The target is a nucleotide pyrophosphohydrolase from Cyanophyceae.

Target sequence: MTAIGIKPSTFLPQGLRLERTHNLTLFKFTDELGERMQTLLDKKKDDQLTPDETLELEAIGELDDIFSYINAVMMAALPATTLEQTTNAQQT

Starting nanobody, numbered sequentially: QLQLVESGGGLVQAGGSLRLSCTASGSTYHMGWFRQGPGKEREFVAVISPDGGRKYYVDSVKGRFTISRDNAKNTLYLQMNSLKSEDTAVYYCAATVGFPGGWDNWGKGTRVTVSS

In silico complex, binder last:
């Protein structure tokens, strides 16, 4: 196995799913990447990650951070009325 | 449904500090703070990764605000220092429950008023 770092961009061709809602595009994982990340997180809890799996999880985790940040900025830019339609929470 | 309850808002003079808390009723992934000032659109303030190790801020609060979380208590914090009148807003806690999420879970907010 290579010890070379894994870039988050490695997962884009097969790991990105775009979700259109309320004239907004959200960045999501494909089911396959989401399941892989969950598997690695479970292994981490049990201290069972290999070195390569540690690098993989770091890269997927960074991609998760990037997507969540983009989605947060996109959601904040929506008018308040649109946000109420996409959540169950009431605004006061 | 995941419930988020903010607390810690209040009236404070410019230059002062406040600490906001947000307690979640269950497990969360990313968490964040957003705010909406009077007559303004809601804006992003800060986001924190699920393990608390990665933190992201809007430029206007960098160096003054610190986001943190205590996963054992399902609680998110925002330490706000060197407060300015422009920080006056209702502050909302939000969370994702998967990765990456669409920020579907929001609290009702806590009011922060910064007087000069």
């Amino acid at each position: 196995m290579t010890a070379i770092g894994i870039k988050p961009s490695t997962f884009l061709p097969q790991g990105l799913r775009l979700e259109r809602t309320h004239n907004l595009t959200l960045f999501k994982f494909t089911d396959e990447l989401g399941e892989r990340m969950q598997t690695l997180l479970d292994k981490k809890k049990d201290d069972q990650l290999t070195p390569d799996e540690t690098l993989e999880l770091e890269a997927i985790g960074e991609l998760d951070d990037i997507f969540s940040y983009i989605n947060a900025v996109m959601m904040a830019a929506l008018p308040a009325t649109t946000l109420e339609q996409t959540t169950n929470a009431q605004q006061t | 449904q995941l419930q988020l309850v903010e607390s810690g808002g209040g009236l404070v003079q410019a230059g002062g500090s406040l600490r906001l808390s947000c307690t979640a009723s269950g497990s969360t992934y990313h968490m964040g703070w957003f705010r909406q000032g009077p007559g303004k659109e809601r804006e992003f303030v800060a986001v924190i990764s699920p393990d608390g190790g990665r933190k992201y801020y809007v430029d206007s609060v960098k160096g003054r605000f610190t986001i943190s979380r205590d996963n054992a208590k399902n609680t998110l914090y925002l330490q706000m220092n060197s407060l300015k009148s422009e920080d006056t807003a209702v502050y909302y806690c939000a969370a994702t429950v998967g990765f990456p999420g669409g920020w579907d879970n929001w609290g009702k907010g806590t009011r922060v008023t910064v007087s000069s």

All structures and outcomes described here come from computation, not from laboratory measurement.

## Step 1: His30 and Trp103

The binder takes two swaps, histidine 30 to tyrosine and tryptophan 103 to glutamine. His30 hydrogen-bonds to target Asp65 and Ser68, while Trp103 bonds to the Ser68 backbone and rests against Asn71, Ala72 and Met75. The pair is predicted to be strongly deleterious, so the starting design remains the current lead. The variant has no reliable pose, and neither swap can be blamed alone.

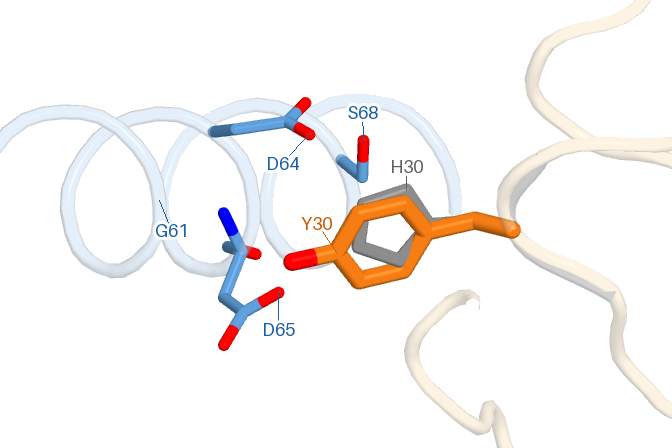
Histidine 30 to tyrosine, overlaid on the earlier pose near target Asp65 and Ser68, with the old side chain gray, the new orange and the target blue. Here and below, any dashes link polar atoms that lie close in one sampled model; the description keeps to bonds found in a majority of the models.

## Step 2: His30 and Phe99

Histidine 30 to alanine comes with phenylalanine 99 to isoleucine. His30 contacts target Asp64, Asp65 and Ser68, and Phe99 covers Phe29, Gly34, Met37, Gln38 and Leu41. Predicted binding diminishes sharply. The binder cannot be placed confidently, perhaps partly because alanine lacks histidine's hydrogen-bonding ring.

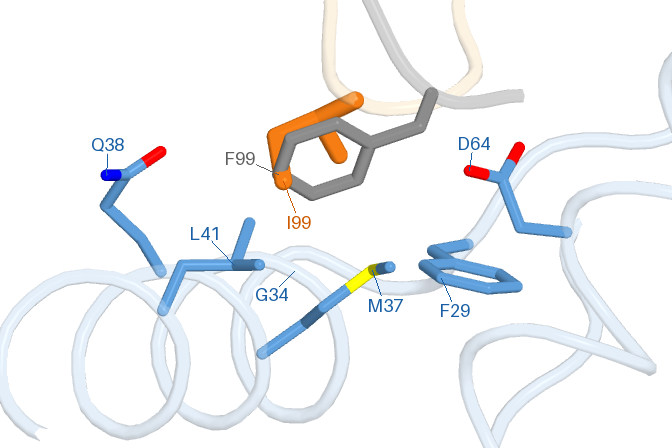
Phenylalanine 99 to isoleucine, beside target Phe29, Met37 and Leu41.

## Step 3: Ser49 and Gly101

This step changes serine 49 to tyrosine and glycine 101 to tyrosine. Ser49 grazes target Asp65, and the Gly101 backbone hydrogen-bonds to target Asn71. The predicted effect is severely deleterious. No dependable pose emerges, possibly because one or both rings lack room.

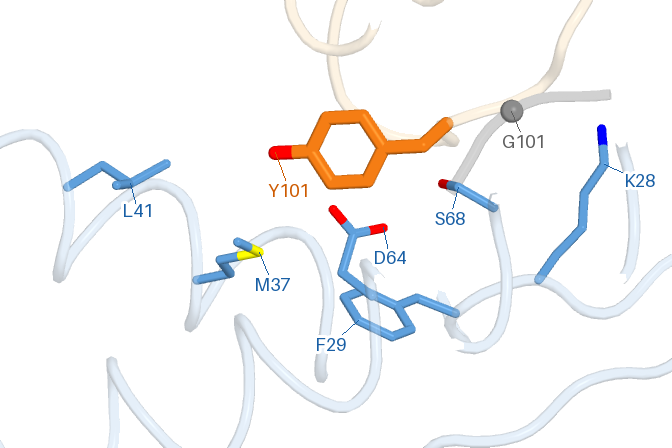
Glycine 101 to tyrosine, with target Lys28, Phe29 and Asp64.

## Step 4: Arg54 and Tyr56

The swaps are arginine 54 to phenylalanine and tyrosine 56 to phenylalanine. Arg54 touches target Glu62 and forms a salt bridge with Asp65; Tyr56 hydrogen-bonds to Asp65 and lies against Tyr69. Together they are predicted to boost binding, and both are carried forward.

Both new rings meet target Tyr69, Phe54 also touches Asp65, and binder Phe44 gains contact with target Ala72. Nonpolar packing around Tyr69 appears to outweigh the lost polar bonds.

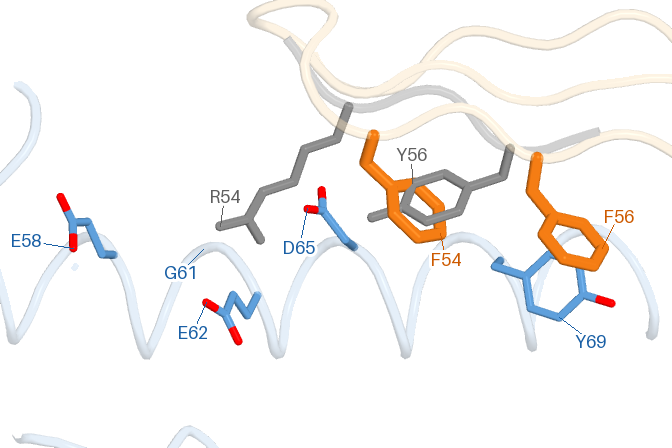
Arginine 54 and tyrosine 56 to phenylalanine, near target Glu62, Asp65 and Tyr69.

## Step 5: Pro100 and Gly102

Proline 100 to tyrosine is paired with glycine 102 to tryptophan. Pro100 sits against target Lys28, Phe29 and Phe67, while Gly102 skims Leu26, Lys28 and Met75. The combination is predicted to be deleterious. Trp102 leans on target Leu26 and Lys28, but Tyr100 retains only Lys28, so the lost aromatic contacts may be the cost.

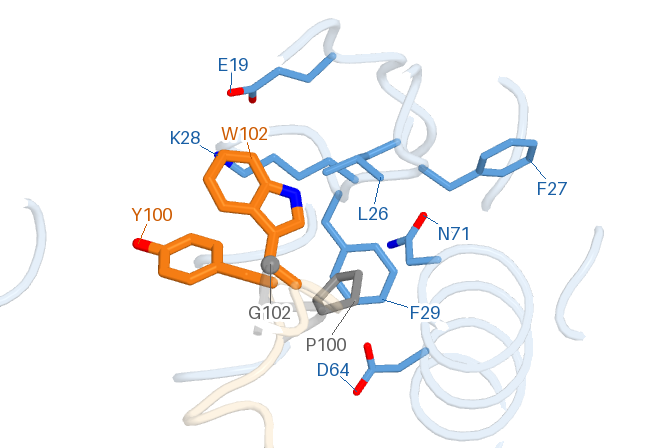
Proline 100 to tyrosine and glycine 102 to tryptophan, near target Leu26, Lys28 and Phe29.

## Step 6: Phe56

Phenylalanine 56 to tyrosine restores a hydroxyl to the ring facing target Tyr69. The swap is predicted to be neutral, and the current lead keeps Phe56. Tyr56 touches Tyr69 without regaining its bond to target Asp65, suggesting that the hydroxyl adds little here.

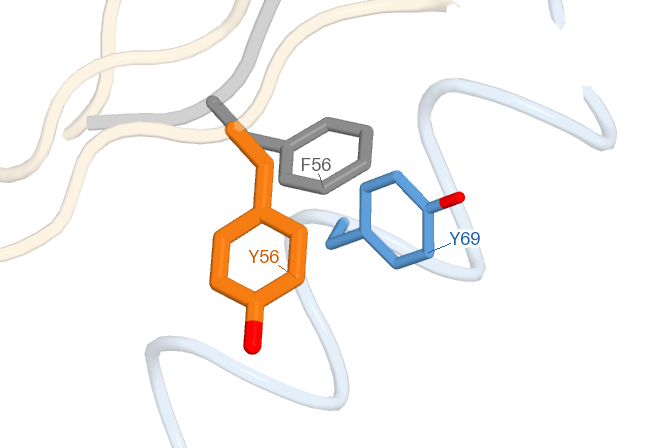
Phenylalanine 56 to tyrosine, beside target Tyr69.

## Step 7: Phe56 and Phe99

Phenylalanine 56 to methionine accompanies phenylalanine 99 to glycine. The former ring touches target Tyr69, the latter the patch around Phe29 and Met37. Predicted binding is essentially unchanged, and neither swap is kept.

Met56 still meets Tyr69. Gly99 only brushes the target, while binder Pro100 gains contact with target Asp64. The contacts do not readily explain this tolerance, though glycine's flexibility might let the loop compensate.

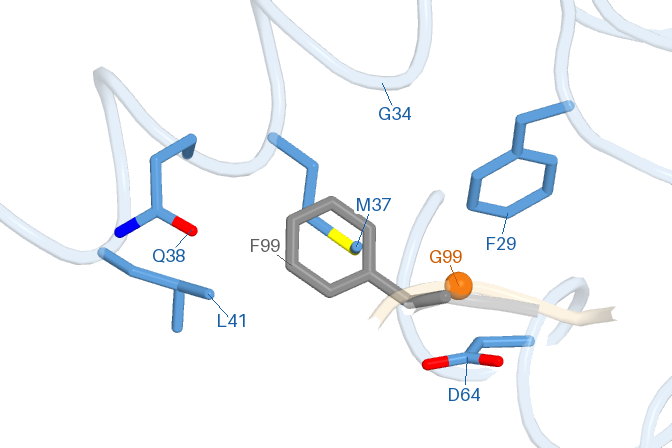
Phenylalanine 99 to glycine, near target Phe29, Met37 and Asp64.

## Step 8: Pro100

Proline 100 to alanine alters the residue lying against target Lys28, Phe29 and Phe67. It is predicted to be beneficial and enters the current lead. Ala100 preserves that packing and adds backbone hydrogen bonds to target Asp64 and Asn71. Removing the proline ring provides an amide hydrogen and loosens the backbone, which probably permits these bonds.

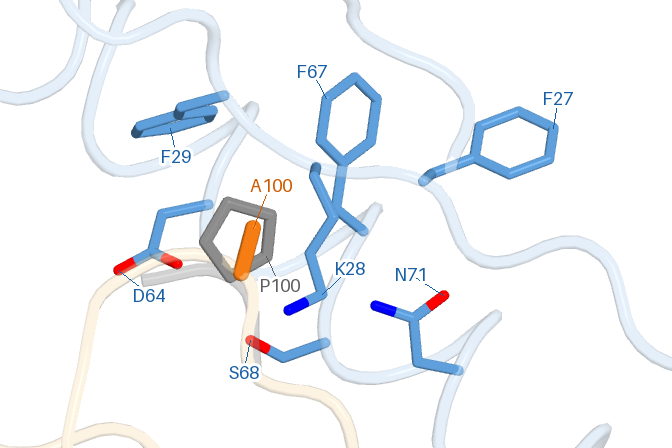
Proline 100 to alanine, among target Phe29, Asp64, Phe67 and Asn71.

## Step 9: Phe99

Phenylalanine 99 to serine replaces the ring spanning target Phe29, Met37, Leu41 and their neighbors. The swap is predicted to diminish binding greatly. Ser99 reaches only Phe29, and binder Ala100 and Gly101 lose their bonds to target Asn71. The ring may steady this loop, although glycine was tolerated in the earlier, Pro100-containing variant.

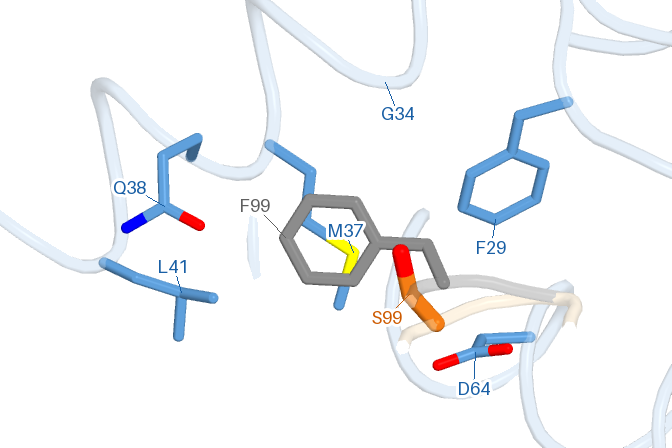
Phenylalanine 99 to serine, facing target Phe29, Met37 and Leu41.

## Step 10: Phe99 and Ala100

Next come phenylalanine 99 to methionine and alanine 100 to arginine. Phe99 covers the target's Phe29 patch, and Ala100 bonds to target Asp64 and Asn71. A strongly deleterious effect is predicted. Met99 holds only target Met37 and Gln38, Arg100 makes glancing contacts, and binder Gly101 loses its Asn71 bond. Arginine may be too large for alanine's site, but its effect is not isolated.

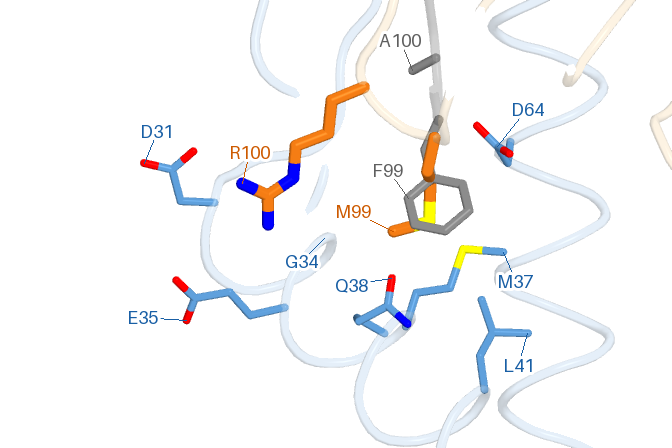
Alanine 100 to arginine and phenylalanine 99 to methionine near target Gly34, Met37 and Gln38, with the old binder overlaid on the new pose.

## Step 11: Tyr29 and Gly102

This step combines tyrosine 29 to arginine with glycine 102 to serine. Binder Tyr29 has no stable target contact, and Gly102 lies at the fringe of target Leu26, Lys28 and Met75. The pair is predicted to boost binding, and both swaps are retained.

Arg29 forms a salt bridge with target Asp64 and Ser102 hydrogen-bonds to target Lys28, although binder Trp103 loses packing against Ser68. Either new polar link could account for the gain.

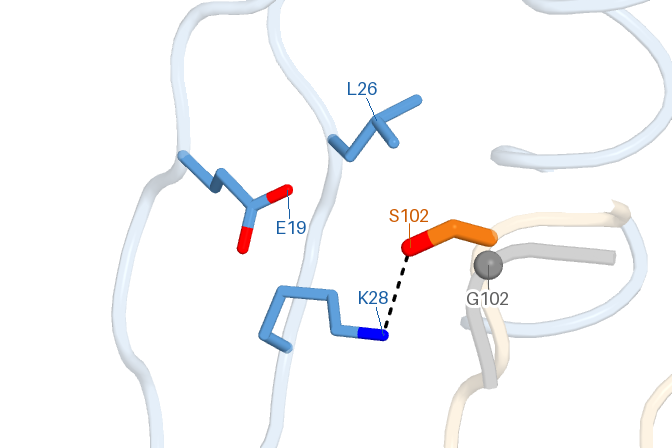
Glycine 102 to serine, near target Glu19, Leu26 and Lys28.

## Step 12: Phe99 and Trp103

Phenylalanine 99 to tyrosine joins tryptophan 103 to phenylalanine. Phe99 occupies the target's Phe29 patch; Trp103 contacts target Ser68, Asn71, Ala72 and Met75. These swaps are predicted to diminish binding.

Tyr99 keeps the packing and hydrogen-bonds to target Gln38, but Phe103 touches only Ala72. Binder Ser102 gains contact with Met75 but loses its Lys28 bond, and Ala100 loses its bonds to Lys28 and Asn71. A weakened hydrogen-bond network is a plausible cause.

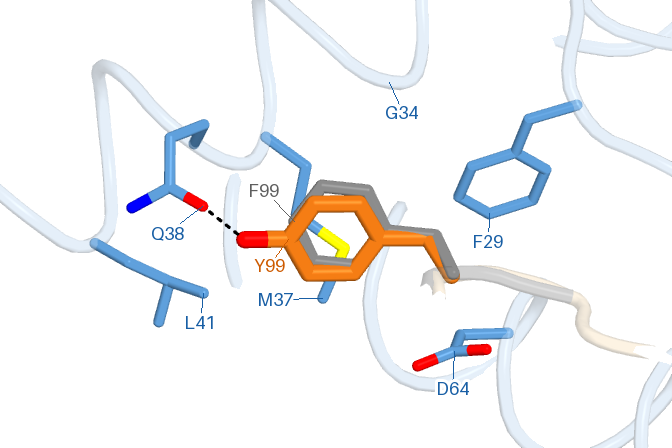
Phenylalanine 99 to tyrosine, beside target Phe29, Met37 and Gln38.

## Step 13: His30 and Trp103

Histidine 30 to leucine is combined with tryptophan 103 to phenylalanine. Both old residues hydrogen-bond to target Ser68, and His30 also to Asp65. The result is predicted to be highly deleterious. The pose is uncertain, but neither replacement side chain could supply those bonds.

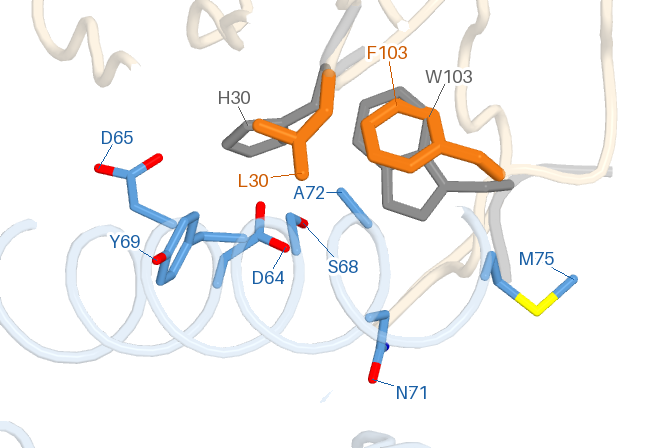
Histidine 30 to leucine and tryptophan 103 to phenylalanine, overlaid on the earlier pose near target Asp65, Ser68 and Ala72.

## Step 14: His30 and Phe56

Histidine 30 to leucine now accompanies phenylalanine 56 to tyrosine. His30 engages target Asp64, Asp65 and Ser68, and Phe56 touches Tyr69. Binding is predicted to diminish steeply, and no trustworthy pose results. Since Tyr56 alone was neutral in step 6, losing histidine is the likely cause.

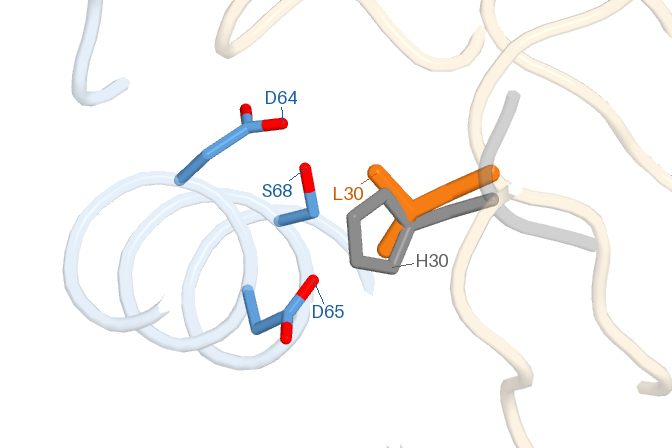
Histidine 30 to leucine, with target Asp64, Asp65 and Ser68.

## Step 15: Phe99

Phenylalanine 99 to histidine changes the ring contacting target Phe29, Gly34, Met37, Gln38 and Leu41. This is predicted to be strongly deleterious. His99 hydrogen-bonds to Gln38 but no longer reaches Leu41, and binder Ala100 loses its bond to target Asn71. A smaller, polar ring seems poorly suited to this largely hydrophobic patch.

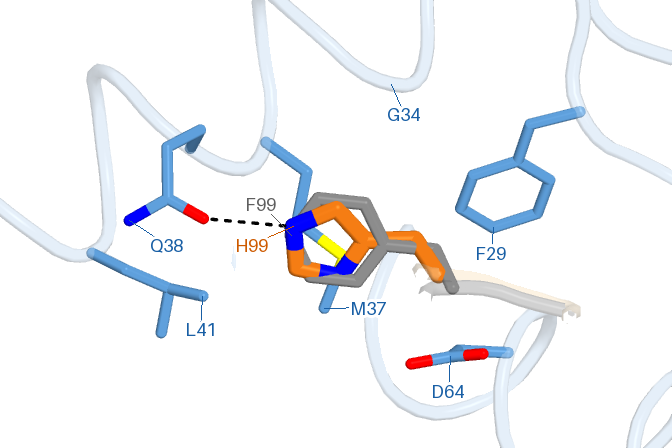
Phenylalanine 99 to histidine, near target Phe29, Gln38 and Leu41.

## Step 16: Ala100

Alanine 100 to isoleucine enlarges a residue that touches target Phe29 and Phe67 and bonds to Lys28, Asp64 and Asn71. The swap is predicted to be deleterious. Ile100 adds contact with target Phe27 but loses the Asn71 bond, and target Ser68 bonds to binder Gly101 instead of His30. The branched side chain probably shifts the loop.

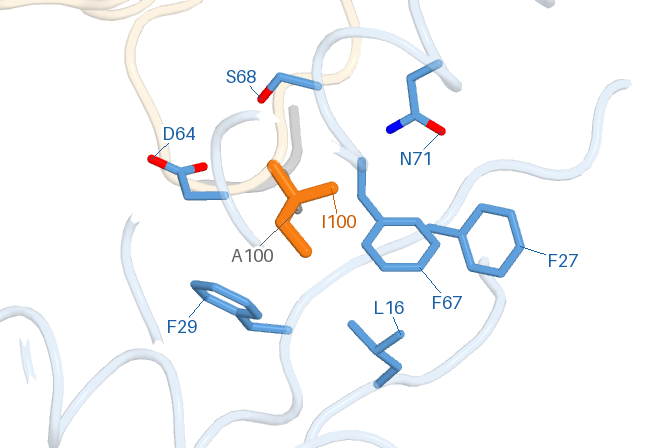
Alanine 100 to isoleucine, among target Phe27, Phe67, Ser68 and Asn71.

## The resulting design

The best design is the lead from step 11, predicted to bind far better than the start. It carries Arg29, Phe54, Phe56, Ala100 and Ser102.

Final sequence: QLQLVESGGGLVQAGGSLRLSCTASGSTRHMGWFRQGPGKEREFVAVISPDGGFKFYVDSVKGRFTISRDNAKNTLYLQMNSLKSEDTAVYYCAATVGFAGSWDNWGKGTRVTVSS

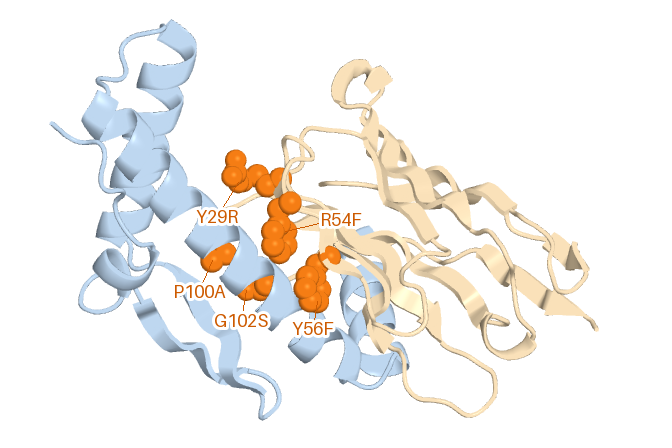
The final complex, with the target pale blue, the binder pale orange and side chains that differ from the start as orange spheres.

The predictions favor a binder that makes polar bonds along the target helix bearing Asp64, Asp65, Ser68 and Asn71, with hydrophobic packing alongside. Binder His30 and Trp103 appear central, since every variant replacing either fares worse, though neither is changed alone. Arg29 and Ser102 are favored as a pair, reaching target Asp64 and Lys28.

Around target Tyr69, the predictions favor phenylalanines at binder positions 54 and 56, with tyrosine or methionine also tolerated at 56. Position 99 suits phenylalanine against target Phe29, Met37 and Leu41, and position 100 suits a small residue with a free backbone amide. The changes to avoid are polar side chains at 99, bulk at 100, and swaps that break the loop's backbone bonds to target Asn71.